The target is a transcriptional repressor, possibly a single domain of it.

Target sequence: MPKIKWTPQRLAILKYLDGNKQHPSAEEIYEALSKDFPTMSVATVYNVLEFLKRTGRVKEIHVDPEKRRFDPDTTEHHHAICVKCKKVFDIYQKVELPDLHKYLTQFDILDAKLTVDVLCPECKKKKDFKLGLKEYKCSQCGSIRTAKHKPQKCPSCGSRGSLKEIKQH

Starting nanobody binder, numbered sequentially along the chain: QVQLQESGGGLVQPGGSLRLSCAASGSTVSTNSVGWYRQAPGKQREPVAISFTSGSTDYAEPVKGRFTISRDNAQNKVYLQMNSLKPEDTAVYYCWLREAGKPKESWGQGTQVTVSS

The two are predicted to dock like this:
């Protein structure tokens, strides 16, 4: 990792981010540190985060459309966001991405990242129908899943066209 | 509760070496940020060396190239190897730990290092 010149604010933000798996926004970092740094502004936090991005100590992730989120783990990986609670989850497993070249023949593809909208296990238990989510049951294996749109194949058994919407009460 | 205990301080001649040790309990060195701070007489406590959870290390400018922070995860210890010591390195040295993603910092009692001819 590149060496950096310390300032009190840079070190405080770097220490806060170290090992942080909550993918905080600049505002969340500011709130966590404002008692220790009463003269530090949110603008200062953004400036430090831009510096840490330039030096390879943090990356900005684009999984949340409402907030800029920051990840101290700069290794290549993907993210999921729960559409209900907005918690962000790391996906470290190798994920095979489709060959996009056939759709982008006039372009040079420089990077591709997976972003997944999910319902996390805790929010899944609460069955909040305001999100426009539906339940489907596979007629071949009986597995149940939640989705925005009817899936083309069952994720459990691979049967195509077997998923039927369950009526909600 | 996190507890940190430093050892290895003492009196040394300029140009000499010392190795500080910090034993941690109540938290795990391998998963957290650890480091060393120092406080010279009449001065505020300042950071000396930090070892991040990634394994990367940063040093204060006056000690770069002379001091090395390291960990022994099996013994839950942190070390500071101090070489080419100078009179301006005279201070109380404090072990420091912060649990990942939390603002609370933990400190040891300190160990005196005196560099004098």
């Amino acid at each position: 990792m590149p060496k950096i010149k310390w300032t009190p604010q840079r070190l405080a933000i770097l220490k806060y981010l170290d090992g942080n798996k909550q993918h905080p926004s600049a505002e969340e970092i500011y709130e966590a540190l404002s008692k220790d740094f009463p003269t530090m502004s949110v603008a200062t936090v953004y400036n430090v985060l831009e510096f840490l991005k330039r030096t390879g100590r943090v990356k900005e992730i684009h999984v949340d459309p409402e907030k800029r989120r920051f990840d101290p783990d700069t290794t290549e990986h993907h993210h999921a966001i729960c559409v209900k609670c907005k918690k962000v989850f790391d996906i470290y497993q190798k994920v095979e991405l489709p060959d996009l070249h056939k759709y982008l023949t006039q372009f040079d593809i420089l990077d591709a990242k997976l972003t997944v909208d999910v319902l996390c296990p805790e929010c899944k238990k609460k069955k909040d129908f305001k999100l426009g989510l539906k339940e489907y049951k596979c007629s071949q294996c009986g597995s149940i899943r939640t989705a925005k749109h009817k899936p083309q194949k069952c994720p459990s058994c691979g049967s195509r066209g077997s998923l039927k919407e369950i009526k909600q009460h | 509760q996190v507890q940190l205990q430093e050892s290895g301080g003492g009196l040394v001649q300029p140009g000499g070496s010392l190795r500080l040790s910090c034993a941690a309990s109540g938290s795990t060195v391998s998963t957290n940020s650890v480091g060393w701070y120092r406080q010279a007489p009449g001065k505020q406590r300042e950071p000396v060396a930090i070892s991040f959870t990634s394994g990367s290390t940063d040093y204060a400018e006056p000690v770069k190239g002379r001091f090395t922070i390291s960990r022994d995860n099996a013994q839950n210890k942190v070390y500071l190897q101090m070489n080419s010591l100078k009179p301006e390195d005279t201070a109380v040295y404090y072990c420091w730990l912060r649990e990942a993603g939390k603002p609370k910092e933990s400190w040891g009692q300190g160990t005196q290092v005196t560099v004098s001819s």

All structures and binding outcomes here are predictions from modeled interfaces, not measurements.

The first design changes the binder's D to L at position 58 in CDR2 and R to Q at position 98 in CDR3, and comes out ahead in the prediction. L58 gives up a salt bridge with the target's R57 but still lies against its W6. Q98, like the arginine, rests on the target's K15, while the binder's P103 gains contact with Y16 and its P47 leaves W6. Removing a positive charge beside a lysine may help, as may placing leucine on an aromatic ring. Both mutations enter the baseline, the best design so far.

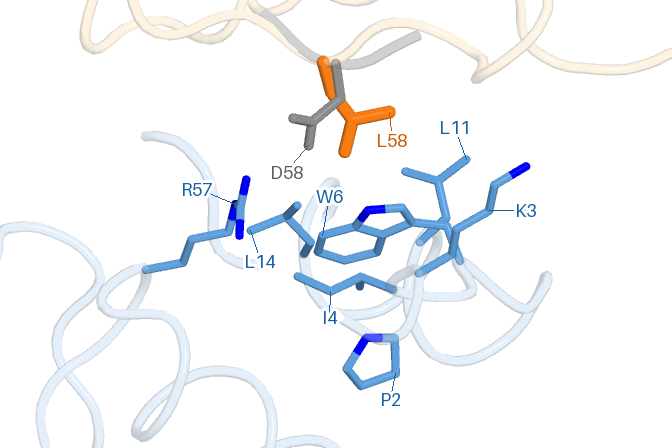
D to L at position 58 near the target's W6, L11 and R57, with the old side chain gray, the new one orange and target residues blue. Here and below, any dashes link polar atoms that lie close in one sampled model; the text counts only contacts that most of the models share.

Changing A to P at position 100 and G to Q at position 101, both in CDR3, is computed to be unfavorable. Q101 hydrogen-bonds to the backbone of the target's D18 and meets N20, where glycine made little contact. However, P100 loses alanine's hold on the target's G19, and the binder's Q98 and P103 lose their packing on K15 and Y16. A less flexible loop may fit this surface less well.

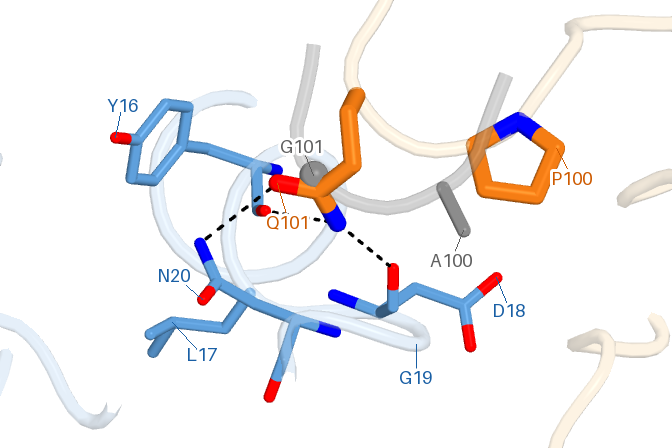
A to P at position 100 and G to Q at position 101, near the target's D18, G19 and N20.

A design with S to P at position 33 in CDR1 and T to E at position 53 in CDR2 falls far behind in the prediction, with no reliable binding arrangement. Both original residues hydrogen-bond to the target's D18. Proline cannot donate such a bond, and glutamate would bring a like charge toward the aspartate, so either could be responsible.

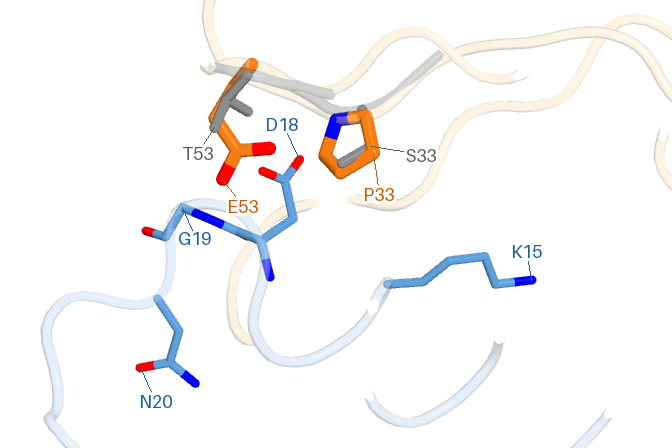
S to P at position 33 and T to E at position 53, overlaid on the baseline pose near the target's K15 and D18.

Pairing S to Q at position 33 with Q to Y at position 98 is predicted to be very harmful. Q33 keeps the hydrogen bond to the target's D18, adds one to the K15 backbone and rests against both residues. Y98, by contrast, only grazes K15, and the binder's P103 leaves the target's Y16. These losses suggest that the ring fits poorly at position 98.

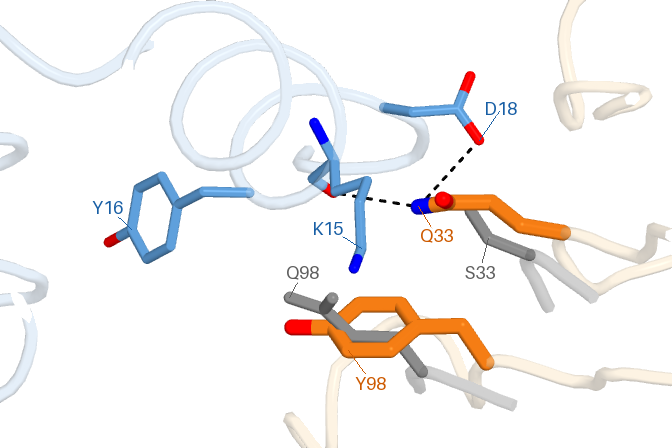
S to Q at position 33 and Q to Y at position 98, near the target's K15, Y16 and D18.

Within CDR3, A to H at position 100 together with P to F at position 103 is computed to be strongly unfavorable. The new rings touch the same target residues as their predecessors, G19 and Y16 respectively. The binder's Q98 gains a hydrogen bond to the K15 backbone, while its T53 loses packing on D18. Crowding is possible, but these contacts do not explain so large a decline.

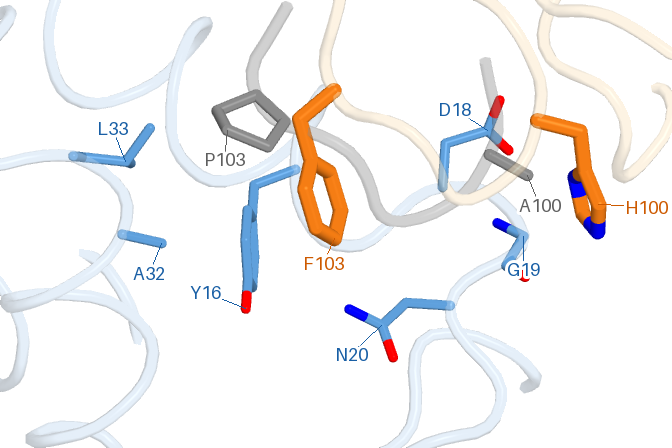
A to H at position 100 and P to F at position 103, near the target's Y16, G19 and A32.

With L to F at position 58 and A to P at position 100, the design comes out behind in the prediction. F58 extends from the target's W6 to L11, and P100 keeps the contact with G19. The binder's P103 again parts from Y16, as in the earlier design containing P100, which hints that this proline disturbs the loop. The phenylalanine's own effect remains unknown.

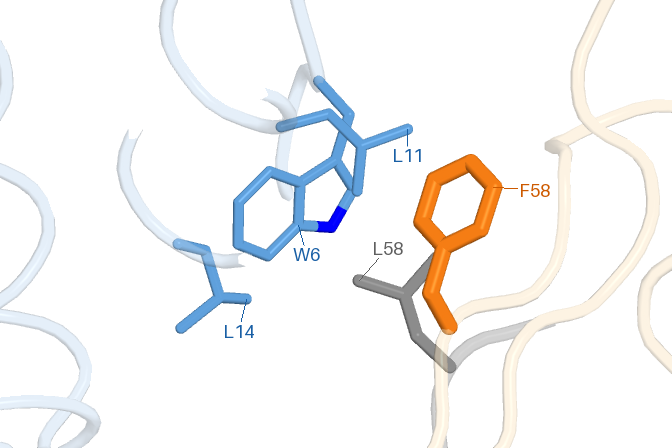
L to F at position 58, near the target's W6, L11 and L14.

The combination of S to T at position 33 and G to N at position 101 is predicted to be severely harmful, and the complex cannot be modeled with confidence. Threonine retains the hydroxyl that serine offers the target's D18, but adds a branch. G101 has only slight contact with the target, so any value it has may lie in the backbone shapes glycine permits.

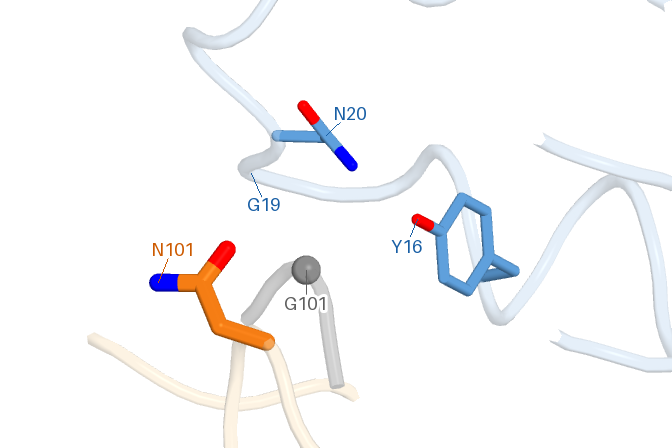
G to N at position 101, near the target's Y16, G19 and N20.

In CDR2, T to S at position 53 with L to D at position 58 is computed to be unfavorable. S53 preserves the hydrogen bonds to the target's D18 and adds one to the G19 backbone, but loses threonine's packing on D18. D58 recovers the salt bridge with the target's R57. The added polar contacts apparently do not repay the nonpolar surface removed.

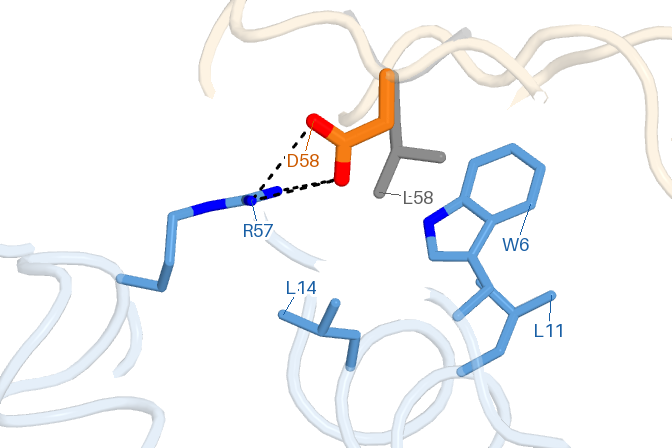
L to D at position 58, near the target's W6, L11 and R57.

Mutating Q to D at position 98 and E to T at position 105 leaves the design far behind in the prediction. The salt bridge to the target's K15 passes from position 105 to D98, while T105 makes a hydrogen bond to that lysine. The binder shifts: its framework Y37 trades a hydrogen bond to K15 for packing, and A100 and P103 leave the target's G19 and Y16. Where the negative charge sits therefore seems to matter.

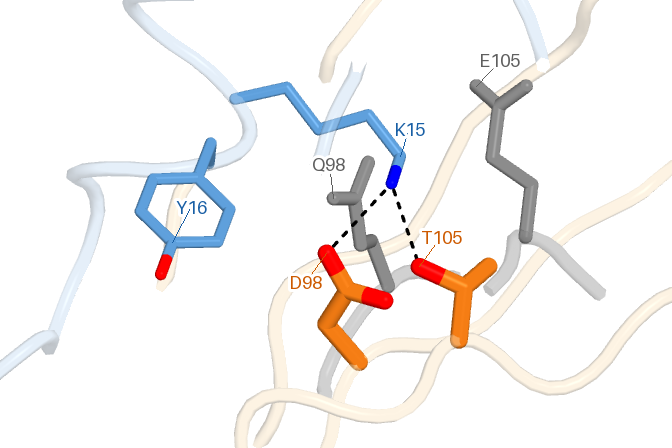
Q to D at position 98 and E to T at position 105, near the target's K15 and Y16.

The prediction is strongly unfavorable for F to L at position 52 with G to S at position 101, which yields no dependable pose. In the baseline, F52 of CDR2 lies across the target's L14 and D18. Leucine may be too small to replace that flat ring, although the loss of glycine could also account for the result.

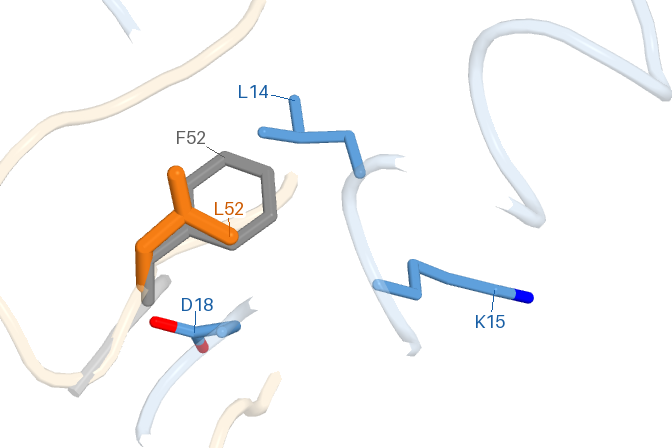
F to L at position 52, near the target's L14, K15 and D18.

F to S at position 52, combined with G to N at position 101, is predicted to be very harmful, again without a credible complex. Serine offers little nonpolar surface to the target's L14. Since G101 is replaced here too, the ring's importance is still not isolated.

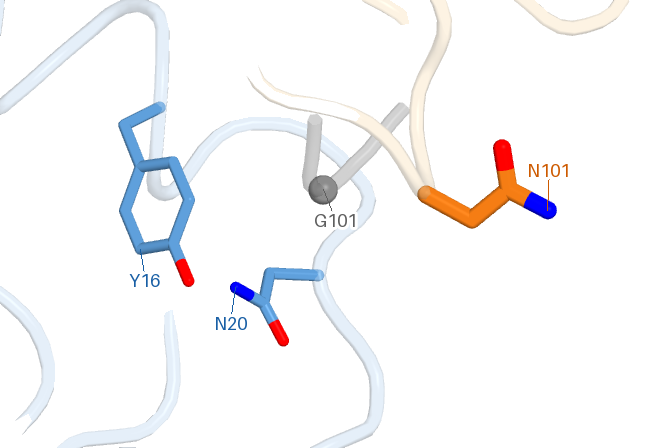
G to N at position 101, overlaid on the baseline pose near the target's Y16 and N20.

A design carrying I to W at position 50 and T to E at position 53 is computed to be highly unfavorable, and its placement is uncertain. I50 in CDR2 sits against the target's helical L11, where tryptophan may not fit. Glutamate once more risks repulsion from the target's D18.

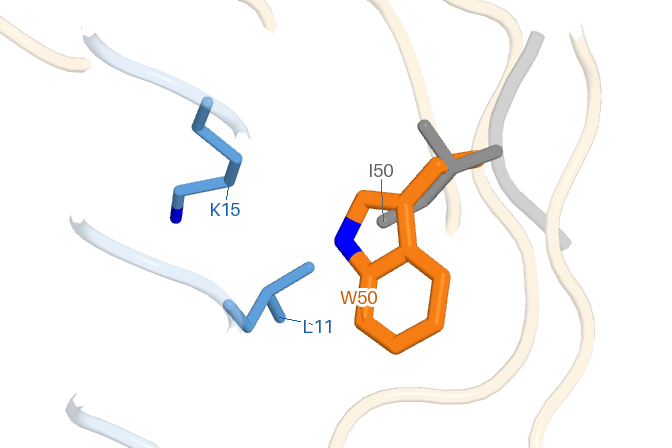
I to W at position 50, near the target's L11 and K15.

Changing S to R at position 54 and P to A at position 103 is predicted to be helpful. Serine only brushes the target's D18, whereas the long, positive R54 reaches from CDR2 to form a salt bridge with D73. A103 loosens the contact with the target's Y16, so the new charge pair is the likelier benefit, though it is not tested alone. The baseline takes on both mutations.

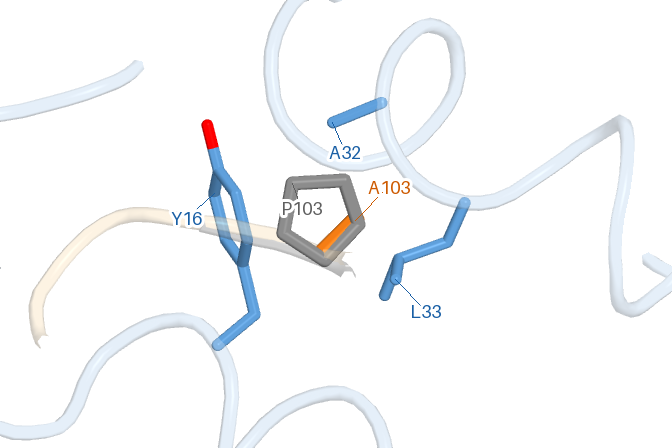
P to A at position 103, near the target's Y16, A32 and L33.

With S to Q at position 33 and W to Y at position 96, the design comes out ahead in the prediction and becomes the baseline. Q33 retains serine's hydrogen bond to the target's D18 while also resting on K15 and bonding to its backbone. Y96 in CDR3 keeps an aromatic ring against that lysine. Q33 fared badly alongside Y98, so its value may depend on its neighbors, or the tyrosine at position 98 may have caused that decline.

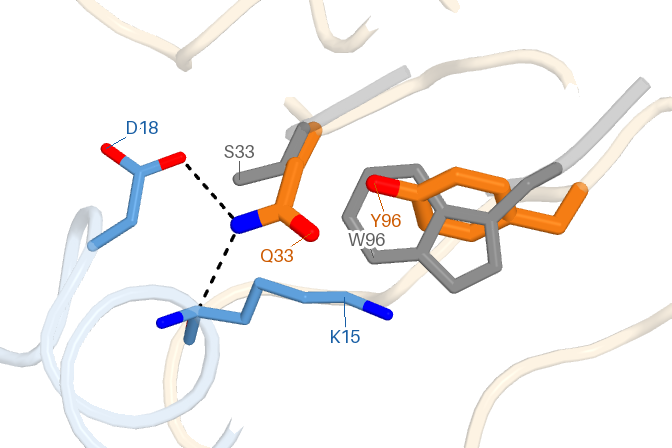
S to Q at position 33 and W to Y at position 96, near the target's K15 and D18.

Introducing F to K at position 52 and T to K at position 53 is computed to be strongly unfavorable, with no trustworthy pose. Lysine might seem to suit the target's acidic D18, but these mutations remove both the ring on L14 and the hydroxyl bonded to D18. They also bring positive charge near the target's K15.

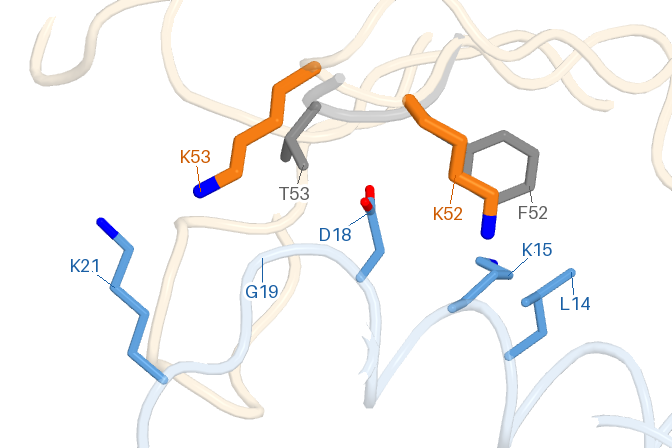
F to K at position 52 and T to K at position 53, overlaid on the baseline pose near the target's L14, K15 and D18.

The best design carries Q33, R54, L58, Y96, Q98 and A103. It comes out far ahead of the starting binder in the prediction, with a confidently modeled interface.

Final sequence: QVQLQESGGGLVQPGGSLRLSCAASGSTVSTNQVGWYRQAPGKQREPVAISFTRGSTLYAEPVKGRFTISRDNAQNKVYLQMNSLKPEDTAVYYCYLQEAGKAKESWGQGTQVTVSS

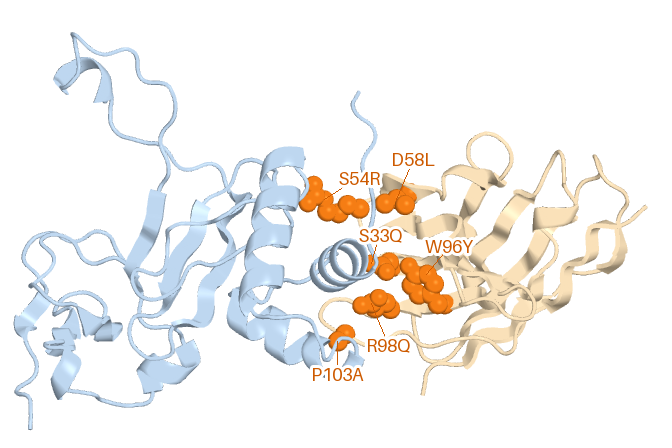
The final complex, with the target pale blue, the binder pale orange and side chains that differ from the start as orange spheres.

The predictions favor a binder organized around the target's K15 and D18. The lysine is met by an acid at binder position 105, a hydrogen bond from Y37, an aromatic ring at 96 and a neutral glutamine at 98. The aspartate takes hydrogen bonds from T53 and Q33, the latter also reaching K15. Alongside, the target's W6, L11 and L14 suit nonpolar side chains, supplied by the binder's L58, P47, I50 and F52. An arginine at 54 extends the interface to the target's D73, while small residues at 100 and 103 rest on G19 and on Y16 and A32.

Because the mutations come in pairs, the warnings for individual positions are inferences. The predictions disfavor designs that replace F52, T53 or G101, put proline at 33 or 100, add bulky rings at 50, 98, 100 or 103, or move the negative charge from 105 to 98. Extra hydrogen bonds or salt bridges do not appear to compensate when the surrounding packing is lost.